Edits to a minibinder against 4-oxalocrotonate tautomerase

The target was 4-oxalocrotonate tautomerase from Pseudomonadota.

Target sequence: MPLTITFTEGTLPEGSEKKAVTEMTNTMLKWHGLTGNQVMTSNITAMIQSLPKSQTYSGGEEVSAIWVEWKTPSFAFNNRELQQGYFKEATEIMFEMAAGKVPRNNIYINVVHAVDGAWNFEGEAMSNEEIGNAISNA

Starting binder: SSPDARAFARFLRRNGFPSPEEFLERLGKQASGIETPVQLDAAISFLFPSATEEEKRGVLAFWREWKRRNQ

Here is the predicted structure of the unmutated complex.
């Protein structure tokens, strides 16, 4: 389940990329009640990218900002309280790491759900049920 | 039995748990950090994505009672 963090150059401290990915991952696991689940942890993948100031925009104007995006099956991030709690805590984590370089209004967080059947495991397309069976193996 | 109790029993049967104790044992191995109803709902949705809302209510009712007795 890919996590992508994109930030304008200079908004996160140099060398903090691992900390940012780790905190976003651990917070996601915590809100799902899955902290310490080895199958889930190994299936959280991540990419983090710094972009030049000339390549980040809001409303067609250059902006200093942070984007956090999850792509997941639809059974993750699937209730309102979970969404609200993670998005709030994730915003605060990024805001504190940015140390005044980015206001909360310029921290953008979203989840993109794959439709049922549009997820792969070991090269095979799997339904939500098939993924759940693989994760919850007895 | 209550509707929640029947839904929980159906959840156990559909997922191959012969008893509530075996469900709790597996849940403890896979999701040991569940403290709140929100975390339980998210973990069950993730581990058992075919669970219906009625079944999840049954699981929640069982888990709340179990937690109360074991706290």
């Amino acid at each position: 389940m890919p996590l992508t963090i994109t930030f304008t150059e200079g908004t996160l401290p140099e060398g903090s990329e691992k900390k940012a990915v780790t905190e976003m991952t651990n917070t996601m696991l915590k809100w799902h009640g899955l902290t310490g689940n080895q199958v889930m942890t190994s299936n959280i993948t991540a990419m983090i990218q710094s972009l030049p100031k000339s390549q980040t925009y809001s409303g067609g104007e250059e902006v200093s900002a942070i984007w956090v995006e999850w792509k997941t099956p639809s059974f993750a991030f699937n209730n309102r309280e979970l969404q609200q709690g993670y998005f709030k805590e994730a915003t605060e984590i990024m805001f504190e790491m940015a140390a005044g370089k980015v206001p909360r209004n310029n921290i953008y967080i979203n989840v993109v759900h794959a439709v049922d059947g549009a997820w792969n495991f070991e090269g095979e397309a799997m339904s939500n049920e098939e993924i759940g069976n693989a994760i919850s193996n007895a | 039995s209550s509707p929640d109790a029947r839904a929980f029993a159906r959840f156990l049967r559909r997922n191959g748990f012969p008893s509530p104790e075996e469900f709790l044992e597996r849940l403890g191995k896979q999701a040991s950090g569940i403290e709140t109803p929100v975390q339980l709902d998210a973990a069950i949705s993730f581990l058992f994505p075919s669970a219906t809302e009625e079944e999840k209510r049954g699981v929640l009712a069982f888990w709340r009672e179990w937690k109360r007795r074991n706290q």

All structures and binding changes described here were predicted by a computational model, and none was measured.

A43L, in the binder's third helix, was expected to hurt binding. The original alanine made a backbone-to-backbone hydrogen bond with target H32. Leucine kept it and reached target L34, while binder F46 gained contact with H32. The added contacts did not explain the loss, and the starting design remained the current lead.

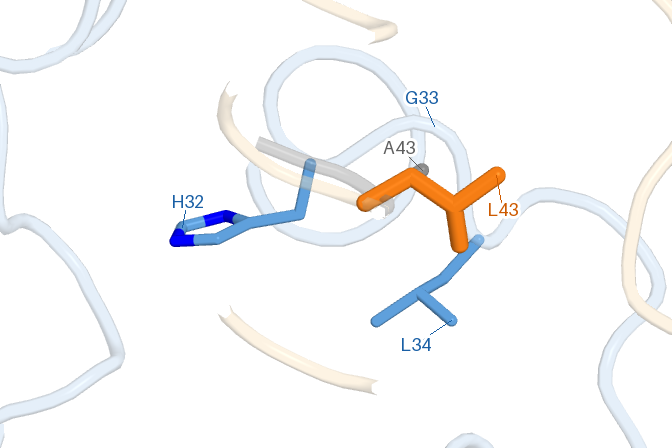
A43L beside target H32, G33 and L34, with the old side chain gray, the new one orange and target residues blue. Dashes in these pictures mark polar contacts in a single prediction; some don't hold up in repeat predictions, and the text doesn't count them.

With A42T+L47H, predicted affinity fell sharply. Both sites were in the third helix, where A42 had rested against target H32, and L47 had touched target L34 and hydrogen-bonded through its backbone to target S136. The variant could not be placed reliably on the target, so neither edit could be singled out.

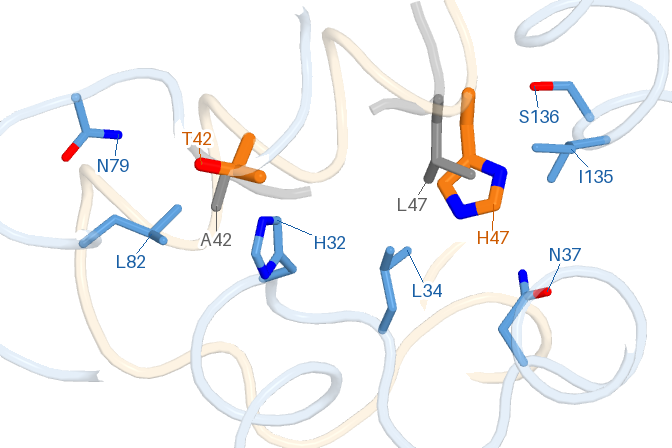
A42T+L47H with target H32, L34, N37, N79, L82, I135 and S136.

F48L left predicted affinity essentially unchanged and was not kept. This loop phenylalanine had only grazed target S136, and leucine made no lasting contact, so the ring probably contributed little to the interface.

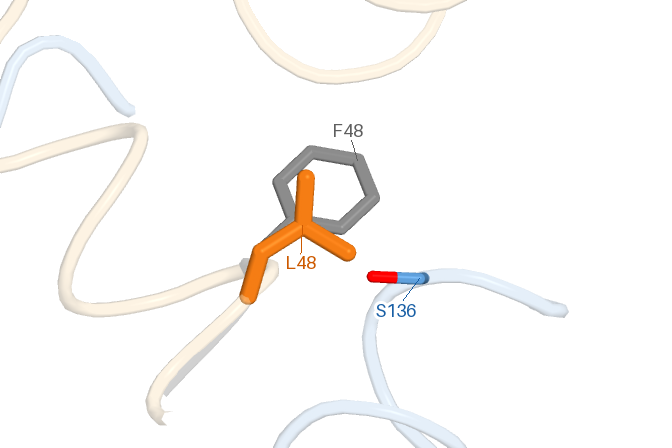
F48L near target S136.

Q39I+L47K was a poorer predicted binder. In the third helix, Q39 had hydrogen-bonded to the backbone of target K30 and lain against target G33. Isoleucine, with no polar side-chain atoms, gave up both for contact with target W31. Lysine at 47 kept the backbone bond to target S136 and leaned on that residue, but left target L34. Binder Q30 also lost its bond to target N37, and binder I34 its contact with G33. Either edit could have been responsible.

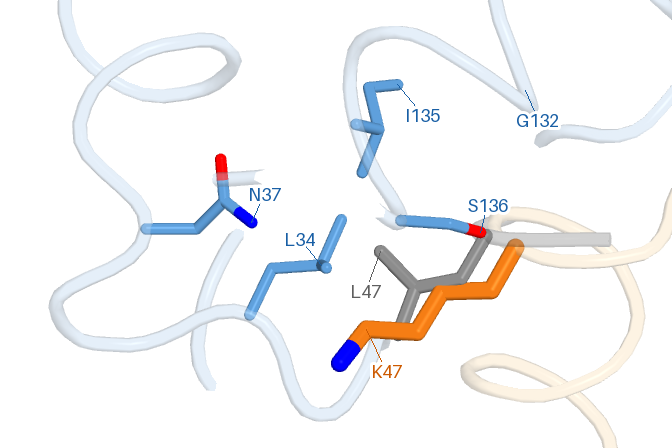
L47K with target L34, N37, G132, I135 and S136.

P49L was predicted to bind more weakly. Proline and leucine both sat against target F75, N128 and G132, so the contacts offered no clear reason. Proline restricts the backbone, and may have helped hold this binder loop in shape.

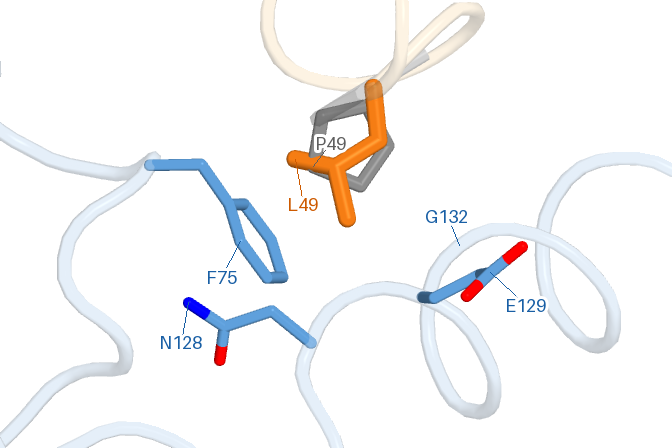
P49L with target F75, N128, E129 and G132.

Predicted affinity dropped steeply for Q30L+K56L. Q30, in the second helix, had bonded through its backbone to target N37 and through its side chain to the backbone of target I135. Leucine instead lay against target L34. K56, in the fourth helix, had only brushed target N78, and its replacement made no sustained contact. Hydrogen bonds from binder S45 to N78 and binder L47 to target S136 also disappeared. Losing the polar side chain at 30 was a plausible cause, though it was not tested alone.

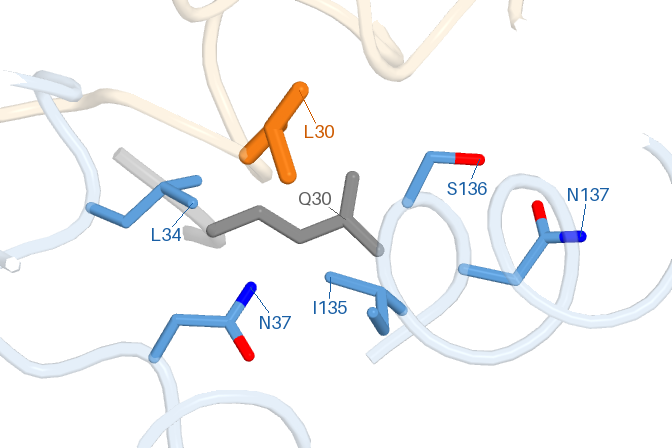
Q30L with target L34, N37, I135, S136 and N137.

A43W+F48K was expected to hurt. Tryptophan preserved the backbone bond to target H32 without adding contacts of its own, and lysine merely skimmed target N133 and S136. Binder Q30 gained a bond to the S136 backbone but lost the one to target N37, and binder S45 lost its bond to target N78. Together with A43L, this suggested that bulk at 43 was unwelcome, although the lysine may have shared the blame.

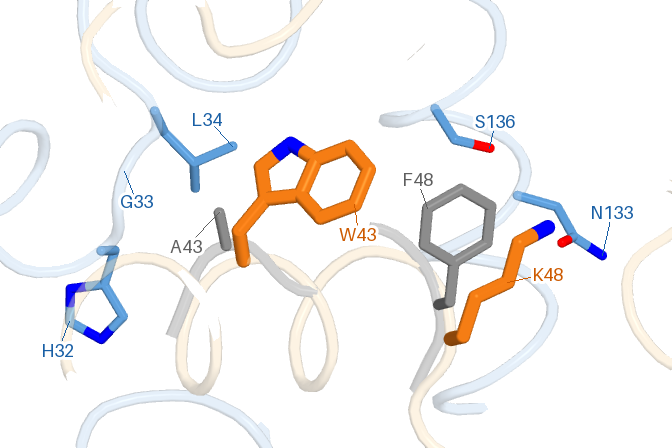
A43W+F48K with target H32, G33, L34, N133 and S136.

A42N was a far poorer predicted binder. Alanine's methyl group had sat against target H32, and with asparagine the model found no dependable arrangement of the complex. A larger, polar side chain probably could not be accommodated there, which would also fit the earlier variant carrying threonine.

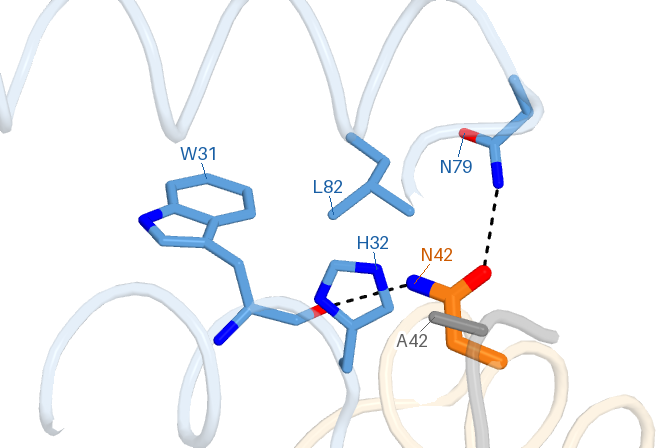
A42N with target W31, H32, N79 and L82.

With A42G, predicted affinity rose, and the variant became the current lead. Glycine made only light contact with target H32 and L82, but other binder residues picked up contacts: A43 with target G33, F46 with H32, and Q30 with target S136. The hydrogen bonds from binder S45 to target N78 and binder L47 to S136 were lost. Glycine usually destabilizes a helix, yet removing the methyl may have let this one settle closer to the target. The F46 contact with H32 was unlikely to be the whole explanation, since several poorer variants had it too.

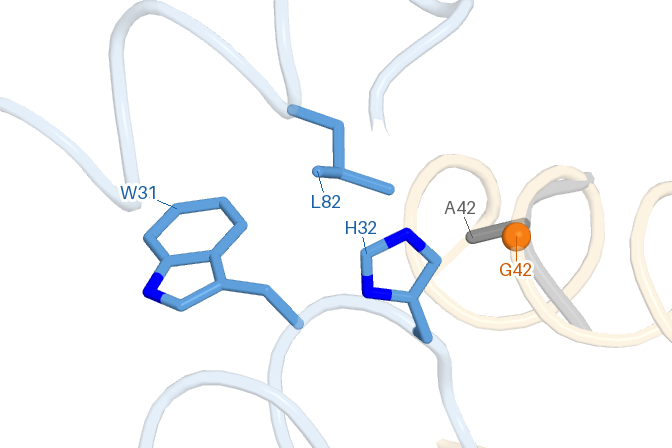
A42G with target W31, H32 and L82.

Q30H was predicted to bind more tightly and was carried forward with G42. In the current lead, the glutamine side chain had bonded to target N37 and to the backbone of target S136 and A138. Histidine retained the bond to S136, along with the bond from its own backbone to N37, and lay against both S136 and A138. Its ring may have suited the end of the target chain by offering a flat surface while still hydrogen-bonding.

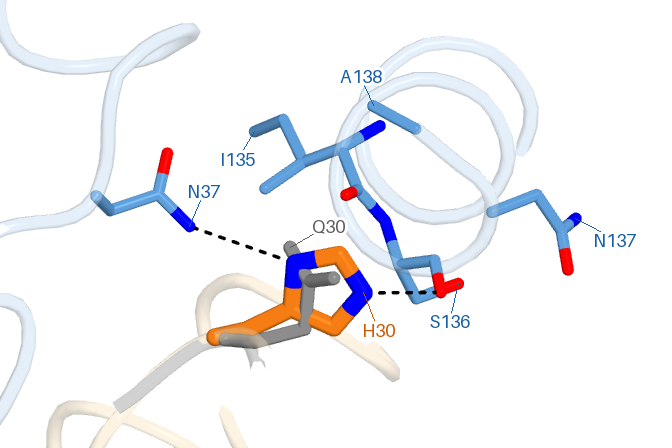
Q30H with target N37, I135, S136, N137 and A138.

I34V+L47M was expected to help, and both edits joined the current lead. Valine, in the loop before the third helix, touched target G33 just as isoleucine had. Leucine at 47 had by now been lying against target I135 and S136, and methionine kept only the S136 contact. Nothing in these contacts accounted for the gain.

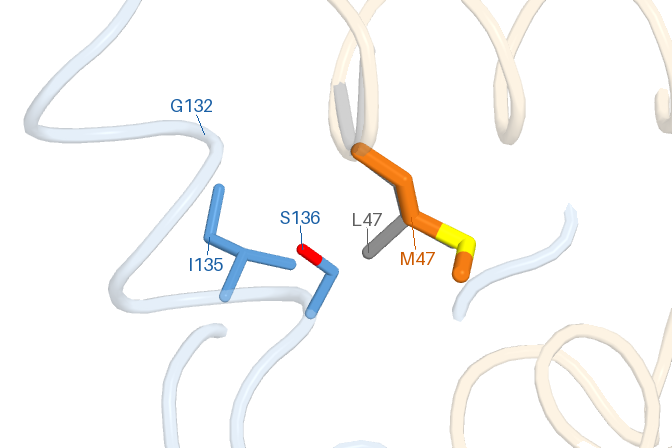
L47M with target G132, I135 and S136.

K29Q made no appreciable difference to predicted binding and was not adopted. The lysine, in the second helix, had been only marginally in reach of target A138, and glutamine made no persistent contact. The charge at this peripheral site seemed to matter little.

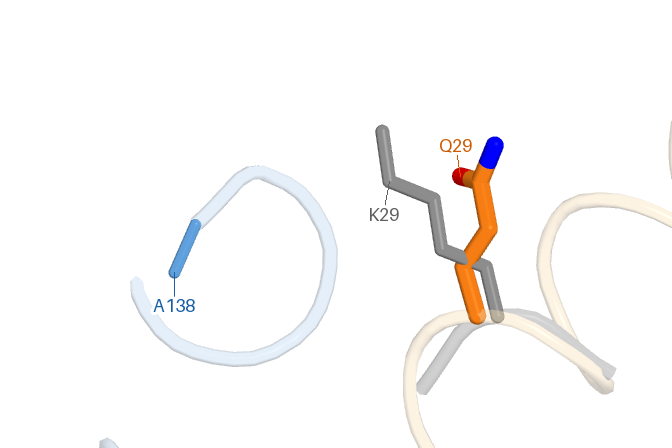
K29Q near target A138.

For Q39S, predicted affinity fell heavily. Glutamine had bonded to the backbone of target K30 and rested on target G33, whereas serine only brushed the target from K30 to G33. Serine is polar but was presumably too short to make the bond. The earlier isoleucine had lacked that bond as well, pointing to a need for both reach and hydrogen bonding.

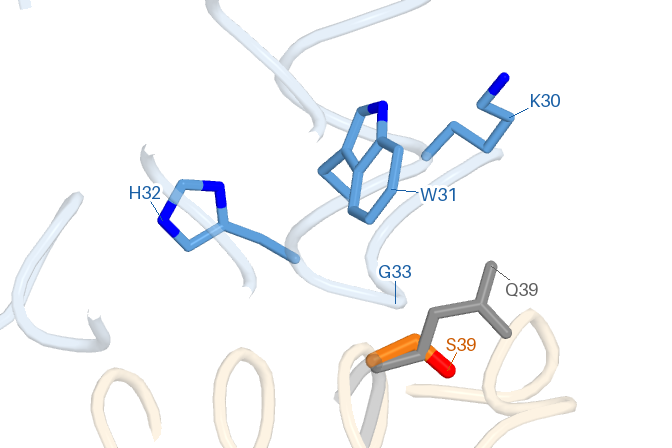
Q39S with target K30, W31, H32 and G33.

D41E was predicted to bind more weakly. At this third-helix position, aspartate and glutamate both touched and hydrogen-bonded to target N79. With charge and contacts unchanged, the cause was unclear, though the more flexible glutamate may have been costlier to hold in place.

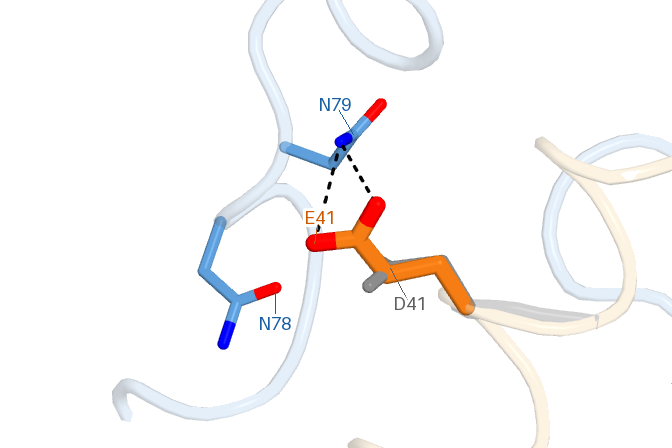
D41E beside target N78 and N79.

M47L had a roughly neutral effect on predicted affinity, so methionine stayed. Methionine had touched target S136; leucine also reached target I135 and restored the backbone bond to S136. Because this variant undid half of I34V+L47M at no clear cost, the earlier gain probably came mainly from V34.

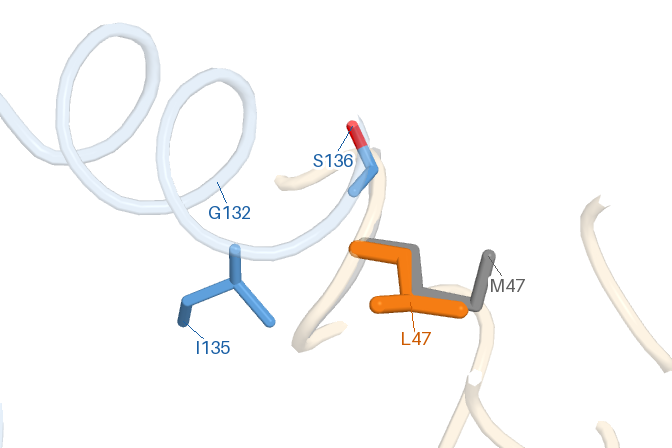
M47L with target G132, I135 and S136.

D41H was about as good a predicted binder as the current lead, which was retained. Histidine stayed against target N79 but lost aspartate's hydrogen bond to it. Neither that bond nor the negative charge appeared essential, particularly as glutamate had kept both and fared worse.

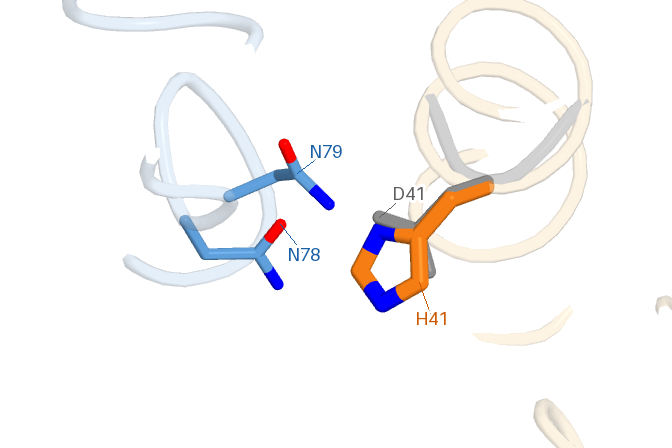
D41H beside target N78 and N79.

S45F was expected to hurt badly. The serine, in the third helix, had been only lightly in touch with target F75 and N78. Phenylalanine pressed against both and against target N79, while binder D41 lost its close packing with N79. The ring likely crowded a tight, partly polar spot.

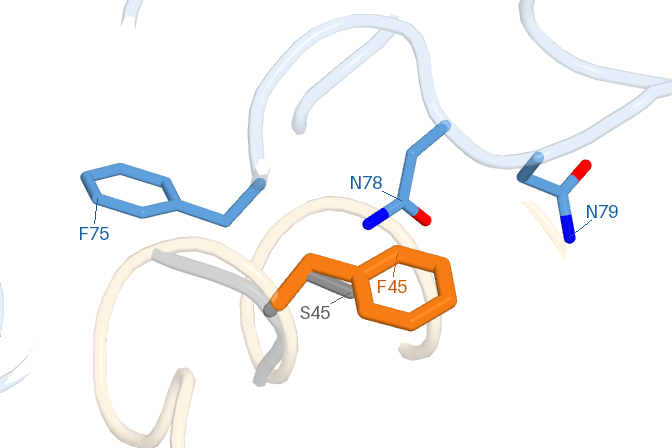
S45F with target F75, N78 and N79.

V38E+S45R brought a large fall in predicted affinity. V38, in the third helix, had nestled against target W31, E81 and L82, and S45 had lain at the edge of target F75 and N78. No trustworthy complex emerged for the variant. Glutamate would have put a negative charge on a largely hydrophobic patch beside E81, and arginine would have added bulk at 45, but their effects could not be separated.

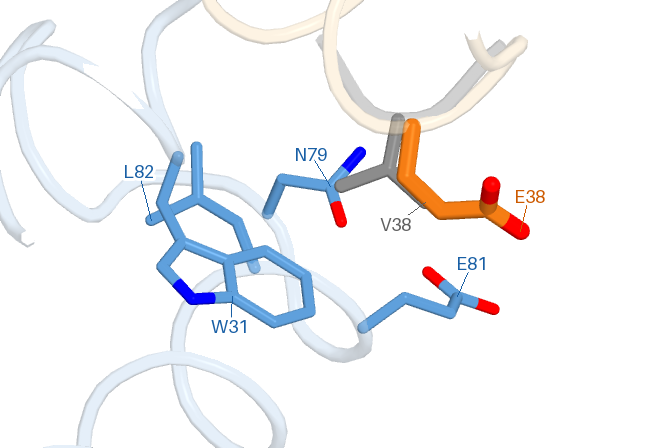
V38E with target W31, N79, E81 and L82.

S45V was predicted to bind much more weakly. Valine made firmer contact with target F75 than serine had, but none with target N78, and binder F46 gained contact with target M28. Even this modest branched side chain may have been too bulky, or the site may have needed serine's hydroxyl.

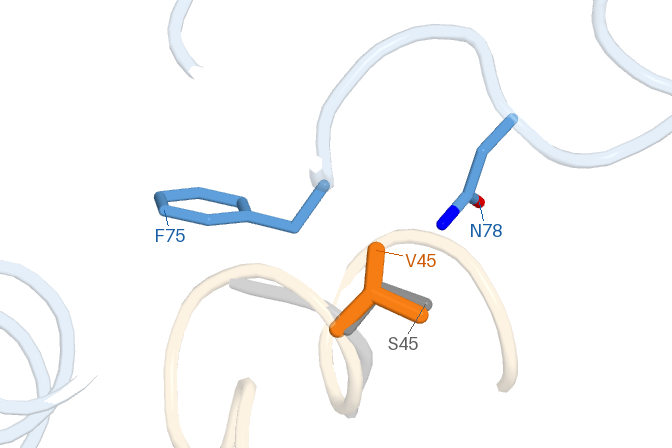
S45V with target F75 and N78.

The best design overall carried Q30H+I34V+A42G+L47M. It was a far better predicted binder than the starting design, and its interface was modelled with confidence.

Final binder: SSPDARAFARFLRRNGFPSPEEFLERLGKHASGVETPVQLDGAISFMFPSATEEEKRGVLAFWREWKRRNQ

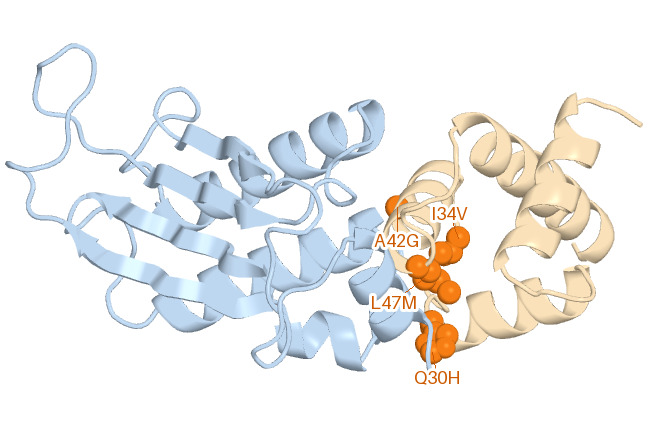
The whole final complex, with the target pale blue, the binder pale orange and the side chains that differ from the start as orange spheres.

For this target, the predictions favored a closely fitting third helix with small residues facing the surface: glycine at 42, alanine at 43 with its backbone bonded to target H32, and serine at 45. The broadest hydrophobic contact came from binder F46, against target M1, H32, L34, M40, F75, A76 and I135, although it was never varied. Binder V38 covered target W31, E81 and L82, and was never changed alone.

Around that core, the predictions favored glutamine at binder position 39 to reach the target K30 backbone, histidine at 30 to bond to the backbone of target I135 and S136, proline at 49 against target F75, and probably valine at 34 beside target G33. Binder position 41 accepted aspartate or histidine but fared worse with glutamate, 47 accepted leucine or methionine, and 29 and 48 each tolerated the lone substitution tried. The changes to avoid were larger side chains at 42, 43 or 45 and loss of side-chain hydrogen bonding at 39 and probably 30. Extra hydrophobic contact did not by itself raise predicted affinity.